The target is the ribosome assembly RNA-binding protein YhbY, from Pseudomonadota.

Target sequence: MSTLLTSAQTRFLRGQAHDLKAMLQVGGKGVTDALVAEIDLALEHHELIKVKVAAEDREARDAMISDLADRTGAALVQRIGHTAVLYRQSKDKRQIVLPRN

Starting antibody Fv, numbered sequentially along each chain: VH: EVQLVQSGAEVKKPGESLKISCKGSGYIFTSGLIGWVRQMPGKGLEWMGIIYPLLSYTRYSPSFQGQVTISADKSITTAYLQWSSLKASDTAMYYCARLPGPYRFQYWGQGTLVTVSS VL: DIVMTQTPLSSPVTLGQPASISCRSSQSIVNNSIFTYLSWLQQRPGQPPRLLIYDISKRASGVPDRFSGSGAGTDFTLKISRVEAEDVGVYYCMQASFFTLTFGGGTKVEIK

Backbone model:
Amino acid sequence: MSTLLTSAQTRFLRGQAHDLKAMLQVGGKGVTDALVAEIDLALEHHELIKVKVAAEDREARDAMISDLADRTGAALVQRIGHTAVLYRQSKDKRQIVLPRN
Amino acid sequence: EVQLVQSGAEVKKPGESLKISCKGSGYIFTSGLIGWVRQMPGKGLEWMGIIYPLLSYTRYSPSFQGQVTISADKSITTAYLQWSSLKASDTAMYYCARLPGPYRFQYWGQGTLVTVSS
Amino acid sequence: DIVMTQTPLSSPVTLGQPASISCRSSQSIVNNSIFTYLSWLQQRPGQPPRLLIYDISKRASGVPDRFSGSGAGTDFTLKISRVEAEDVGVYYCMQASFFTLTFGGGTKVEIK
């Protein structure tokens, strides 16, 4: 299932993410297969995660965030400086119930 | 119901190859990890390695790196543990497990007893 | 690499009395945001391991409420409030992080 969110769903998830702790990314190698696997597993376990992206500049950071979202099939819920909030519904066991609209 | 069903007991001689299997059912095979765990007779649990079947991404314990091969076949929802040349010290019970976490996928196979003796 | 150290190695307990098992990690688990998990497993004689506690303190499905987990940082505890005959077995703590697992050495619980 594609992760497409309404405005109401995005707002709800931003609220849910407010108190989440960020994962630190070690940025020396970019978006590796190992990093994608770790993010994919975290999304499946938690559905909503906050990740910190270390990059040389804003353009590189935004590209890495976009690449992570694309390769994991996650929605980009929010970007706060070097931190991105990603959401993907669990394939195995859903935890977060989104508003209908 | 989530199940992990392992292949049957094996009796082998040193130097022989072996491939044992772990078939998962009742869940989306690619959504989680499969780990392999050794338990030598009368001893504790030792992790051997882990596979993420979606990406065929494998991570080995340092003690087992180069000693075994872990693989999976997504089409039949089966993970494998493989030796190219068994040693007597490989005599043990081998478990596959879906790793614990927020999904509460705390499922273990029944074990495969491997006996390696001259 | 994280090392998990369990104490005691053996815990003989009178039926109906509490048991307490300690697990210490070589590195703080507080540095975990969402990728490090601490769990407790039970292995009854002749059986595969079984998950009791995940995420430090959450009981797995079907686990009686006499089992509880607690801890933070490097120190974690599994408690059995009233040991029953079916609780005989070996208990392992386990840490999982970044596609790795580390088991404690195990604690044998037995009825004296």

All structures and binding changes described here are computed predictions, and none has been checked by measurement.

Is heavy G101V a gain or a loss for binding?

It is a predicted loss, so the starting design remains the running best. Valine puts a branched side chain into CDR-H3 and allows the backbone less freedom than glycine does. The loop may need that freedom, but neither version is placed reliably on the target, so contacts cannot settle the matter.

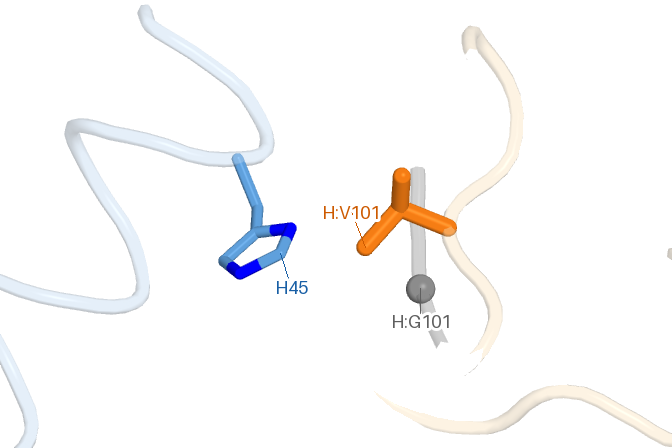
Heavy G101V is shown with target H45, with the old side chain in gray, the new one in orange and target residues in blue. Dashes in these pictures mark polar contacts in a single prediction; the description keeps to bonds found in a majority of the models.

How does predicted affinity change with light F98L?

Predicted affinity falls. Leucine keeps this CDR-L3 position hydrophobic but gives up the broad, flat face of phenylalanine. The ring may offer better packing, although the binding geometry is too uncertain, before and after, to name a partner.

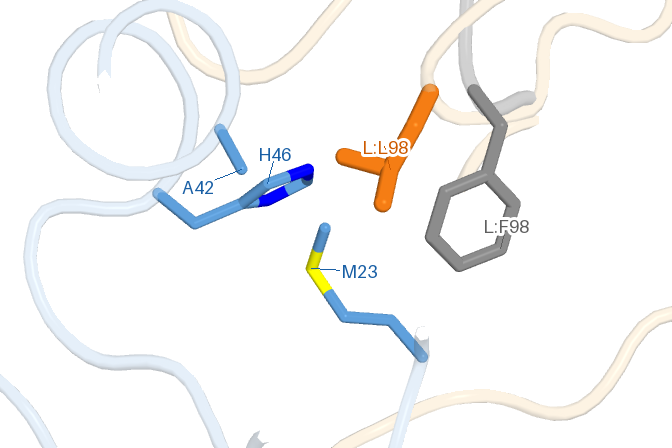
Light F98L is shown with target M23, A42 and H46, with the old binder laid onto the new pose.

Is binding better after heavy Y103F, or not?

No, it is predicted to be worse. The substitution removes only the hydroxyl from an aromatic ring in CDR-H3. That suggests the polar tip is useful, but with no dependable model of either complex, it could be serving the interface or the loop itself.

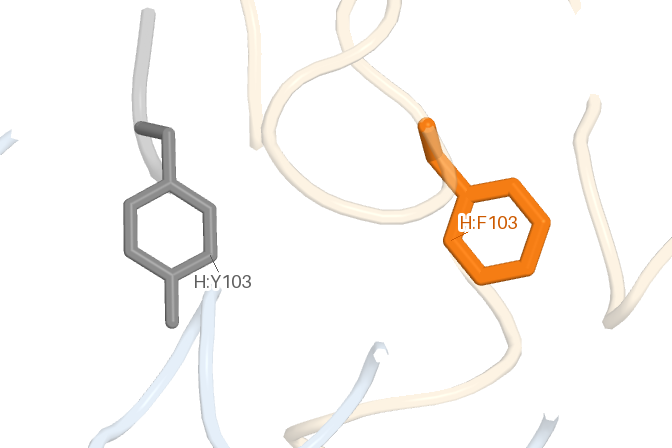
Heavy Y103F is shown with the old binder overlaid on the new pose and no target residue near enough to draw.

Does heavy Y57D improve the fit with the target?

No, modelled binding worsens. A large aromatic side chain in CDR-H2 gives way to a short, negatively charged one. Lost packing surface or the cost of burying a charge could be responsible, and the uncertain placement of the antibody leaves both possibilities open.

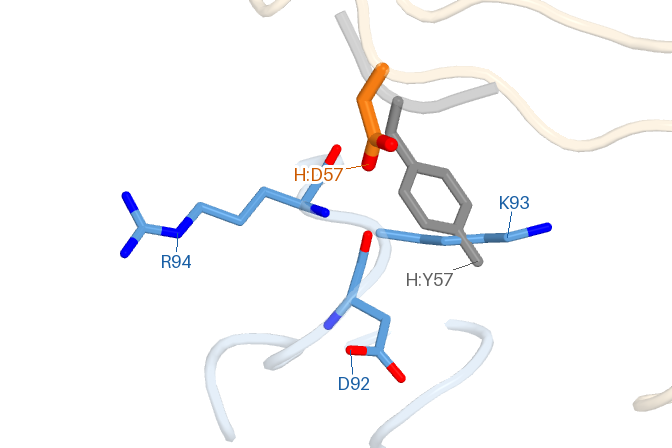
Heavy Y57D is shown with target D92, K93 and R94, with the old binder superimposed on the new pose.

A quick check on heavy Y52F: gain, loss or wash?

A loss, by the prediction. This CDR-H2 position keeps its ring but can no longer form a side-chain hydrogen bond. The hydroxyl therefore seems to matter, though neither complex is modelled firmly enough to show how.

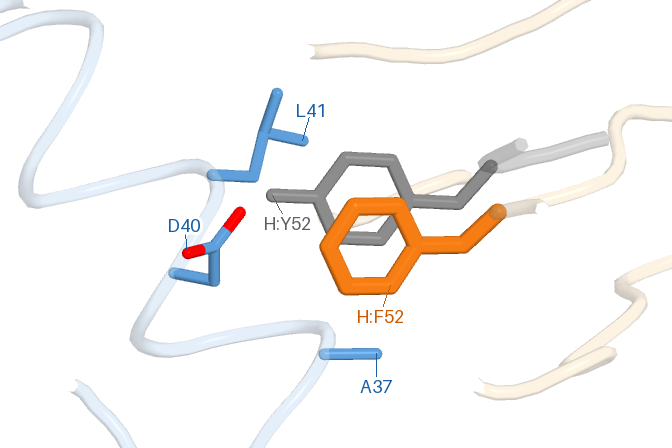
Heavy Y52F is shown with target A37, D40 and L41.

Would you call heavy S31R a gain or a loss?

The computed result is a loss. Arginine replaces a small polar residue in CDR-H1 with a long, positively charged one. Either its bulk or its charge may be unwelcome here, and there are no trustworthy contacts to tell them apart.

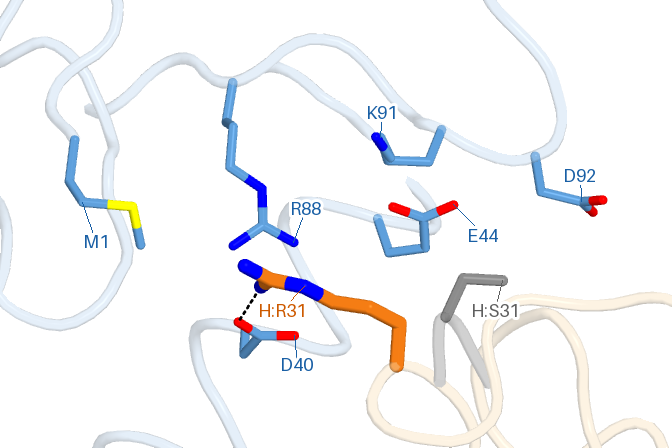
Heavy S31R is shown with target M1, D40, E44, R88, K91 and D92.

What happens to predicted affinity with heavy I28W?

It drops. Tryptophan offers more hydrophobic surface than isoleucine, but its rigid double ring needs room. This part of CDR-H1 may not accommodate it, which remains a guess while the antibody's position on the target is unresolved.

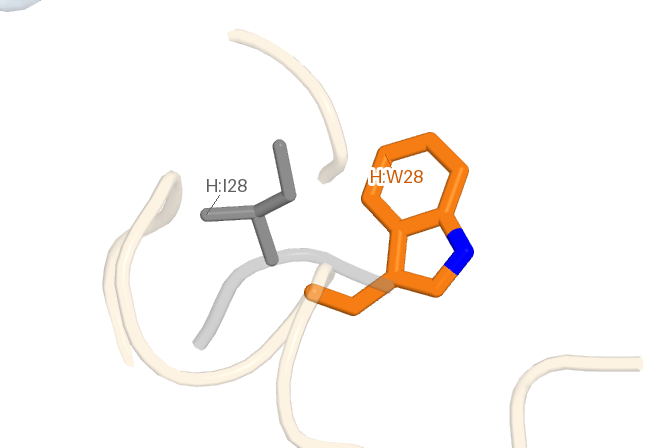
Heavy I28W is shown with the old binder laid onto the new pose and no target residue within drawing range.

Does the antibody bind better after light F99V?

No, it is expected to bind less well. Valine is much shorter than phenylalanine, so this CDR-L3 position may lose the reach it needs to pack against a neighbour. Neither version docks convincingly enough to confirm that.

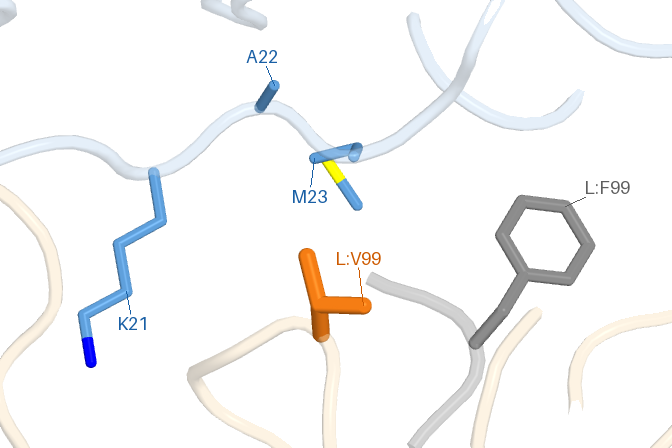
Light F99V is shown with target K21, A22 and M23, with the old binder overlaid on the new pose.

Does light S33D make the two surfaces more complementary?

No, predicted binding worsens, and the starting design is still the running best. Aspartate brings a negative charge to CDR-L1 in place of a neutral hydroxyl. Both complexes are poorly defined, so contacts offer no explanation.

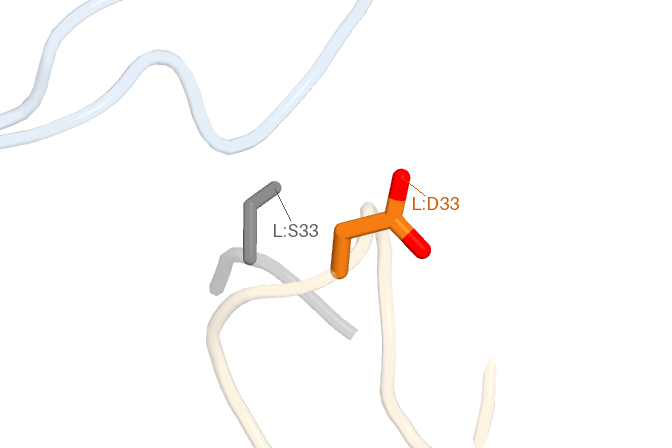
Light S33D is shown with the old binder superimposed on the new pose and no target residue close enough to include.

And heavy L54R: gain, loss or wash?

A large predicted gain, and this variant becomes the running best. With leucine at this CDR-H2 position, the antibody has no reliable placement. With arginine it has one, in which heavy R54 rests against D40 on a target helix and forms a salt bridge with it.

Leucine cannot make such a charge pair, which plausibly helps fix the antibody in one orientation. Heavy R54 also lies near the positive charges of target R88 and K91, but any repulsion appears to be outweighed.

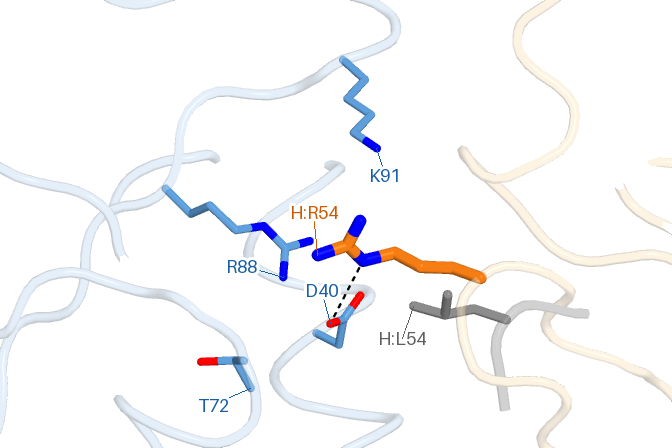
Heavy L54R is shown with target D40, T72, R88 and K91.

With heavy R54 in place, is heavy F105E a gain or a loss?

It is a predicted gain, and the substitution is carried forward. Neither phenylalanine nor glutamate at this CDR-H3 position keeps a consistent contact with the target. The new contacts appear elsewhere, with light I34 settling against target H46 and light F35 against target H45.

The effect therefore looks indirect. Exchanging a hydrophobic ring for a charged group may shift CDR-H3 or the way the two chains sit together, though the contacts do not reveal a mechanism.

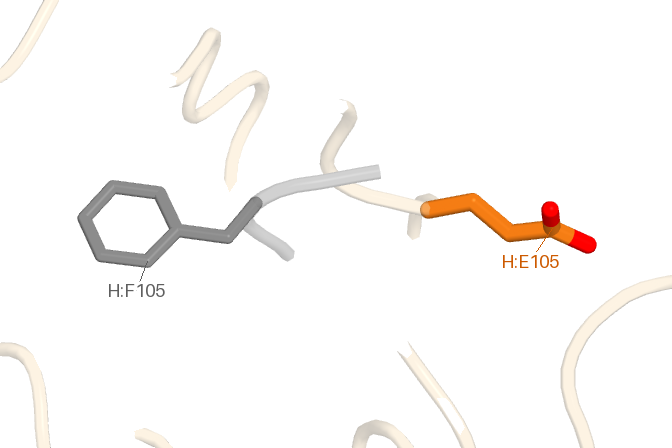
Heavy F105E is shown with the old binder laid onto the new pose and no target residue near enough to draw.

How does predicted affinity respond to heavy G32Y?

It rises, and the substitution joins the running best. Glycine at this CDR-H1 position has no lasting contact with the target, whereas tyrosine lies against D92 in a target loop and hydrogen bonds to it. Heavy S31 also gains a hydrogen bond to target E44, and heavy Y103 now meets target K93.

In exchange, heavy R98 loses its salt bridge with target D92. The added packing and hydrogen bonds seem to more than repay that loss, with tyrosine supplying both reach and a donor suited to a carboxylate.

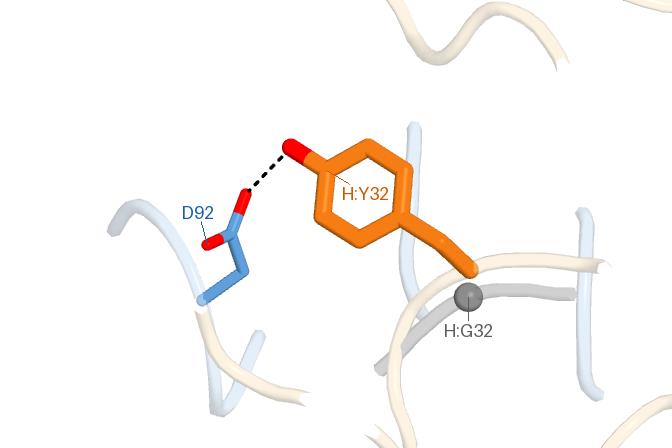
Heavy G32Y is shown with target D92.

Is binding any better after heavy I28T?

No, predicted binding is about the same, and the running best keeps isoleucine. Both side chains sit against target K91 and D92, and threonine adds a hydrogen bond to D92. A new hydrogen bond often just replaces one made with water, which may be why it brings no clear benefit. The two residues also branch at the same carbon, so threonine may preserve a fit that the bulkier tryptophan, tried on the starting design, does not.

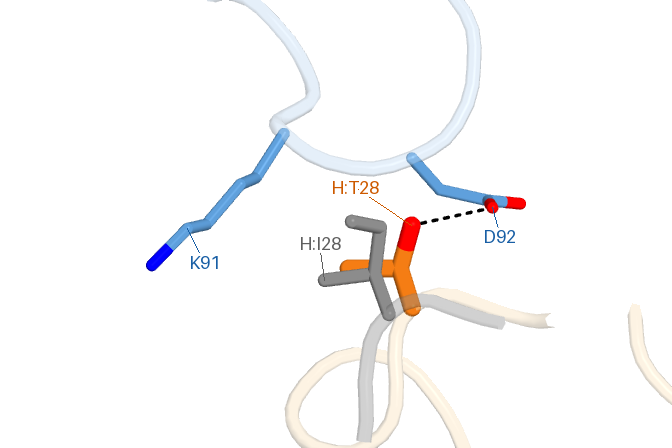
Heavy I28T is shown with target K91 and D92.

Does light F35Y improve complementarity at the interface?

No, computed binding is essentially unchanged, so phenylalanine stays. In CDR-L1, light F35 contacts target L41 and A42. Tyrosine keeps A42 but exchanges L41 for L24, on a target strand, and its hydroxyl gains no hydrogen bond to the target. One hydrophobic contact appears to be traded for another of similar worth.

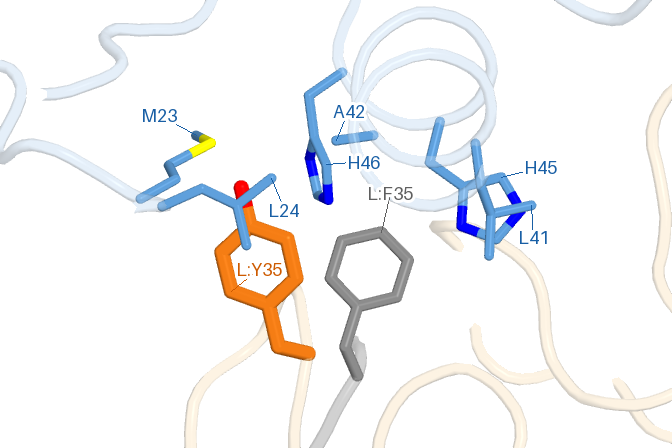
Light F35Y is shown with target M23, L24, L41, A42, H45 and H46.

What about heavy Y52N: gain, loss or wash?

A large predicted loss, and the running best retains tyrosine. Heavy Y52 hydrogen bonds to target D40 while lying against both D40 and L41. Asparagine keeps the hydrogen bond but loses the packing. A new salt bridge from heavy R54 to target E44 and a new contact between light F35 and target E38 do not compensate.

Phenylalanine at this position also fares worse, in the starting design. Together the two trials suggest that the site needs both parts of tyrosine: the ring to cover the helix and the hydroxyl to pair with the aspartate.

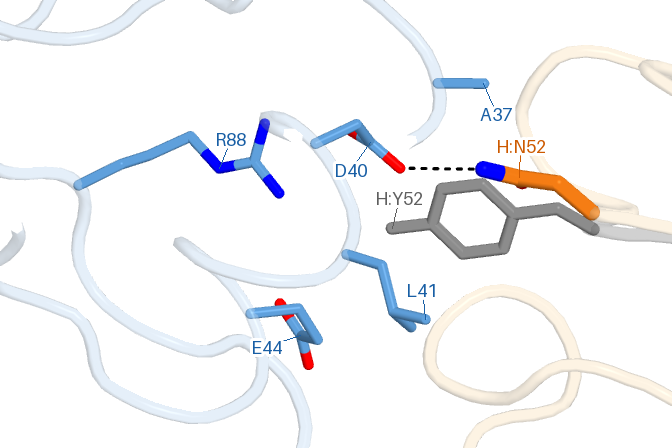
Heavy Y52N is shown with target A37, D40, L41, E44 and R88.

Which design comes out best overall?

It is the one carrying heavy G32Y/L54R/F105E, with the light chain unchanged. Its predicted binding is far better than that of the starting design, and its interface is modelled with confidence.

Its sequence is: VH: EVQLVQSGAEVKKPGESLKISCKGSGYIFTSYLIGWVRQMPGKGLEWMGIIYPRLSYTRYSPSFQGQVTISADKSITTAYLQWSSLKASDTAMYYCARLPGPYREQYWGQGTLVTVSS VL: DIVMTQTPLSSPVTLGQPASISCRSSQSIVNNSIFTYLSWLQQRPGQPPRLLIYDISKRASGVPDRFSGSGAGTDFTLKISRVEAEDVGVYYCMQASFFTLTFGGGTKVEIK

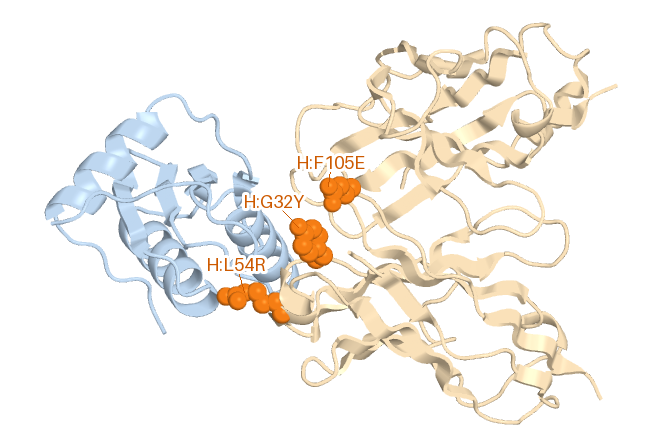
The whole final complex is shown with the target in pale blue, the binder in pale orange and the side chains that differ from the start as orange spheres.

What does this target want from a binder?

The predictions favor a binder that covers the target's helical surface from D33 to H46 and reaches the loop at K91 to K93. Above all, they favor partners for the acidic residues there. Target D40 takes a positive charge from heavy R54 and a hydrogen bond from heavy Y52. Target D92 pairs with heavy Y32, and target E44 with the small hydroxyl side chain of heavy S31.

Around these, the models favor hydrophobic and aromatic packing. Heavy L55 and Y57 cover the target helix around A37, while heavy L33 and Y52 and light F35 and F99 gather around target L41. Light F98 reaches target L24 and E38, and heavy P102 and light I34 meet target H45 and H46 respectively. Heavy I28 and Y103 rest on the target loop. Glutamate is preferred to phenylalanine at heavy 105, apparently indirectly, and there is room for threonine at heavy 28 or tyrosine at light 35.

The predictions argue most strongly against giving up the ring of heavy Y52. On the less certain evidence of the starting design, they also disfavor removing the hydroxyl of heavy Y52 or Y103, shrinking light F98 or F99, placing aspartate at heavy 57 or light 33, and adding bulk with heavy I28W, S31R or G101V.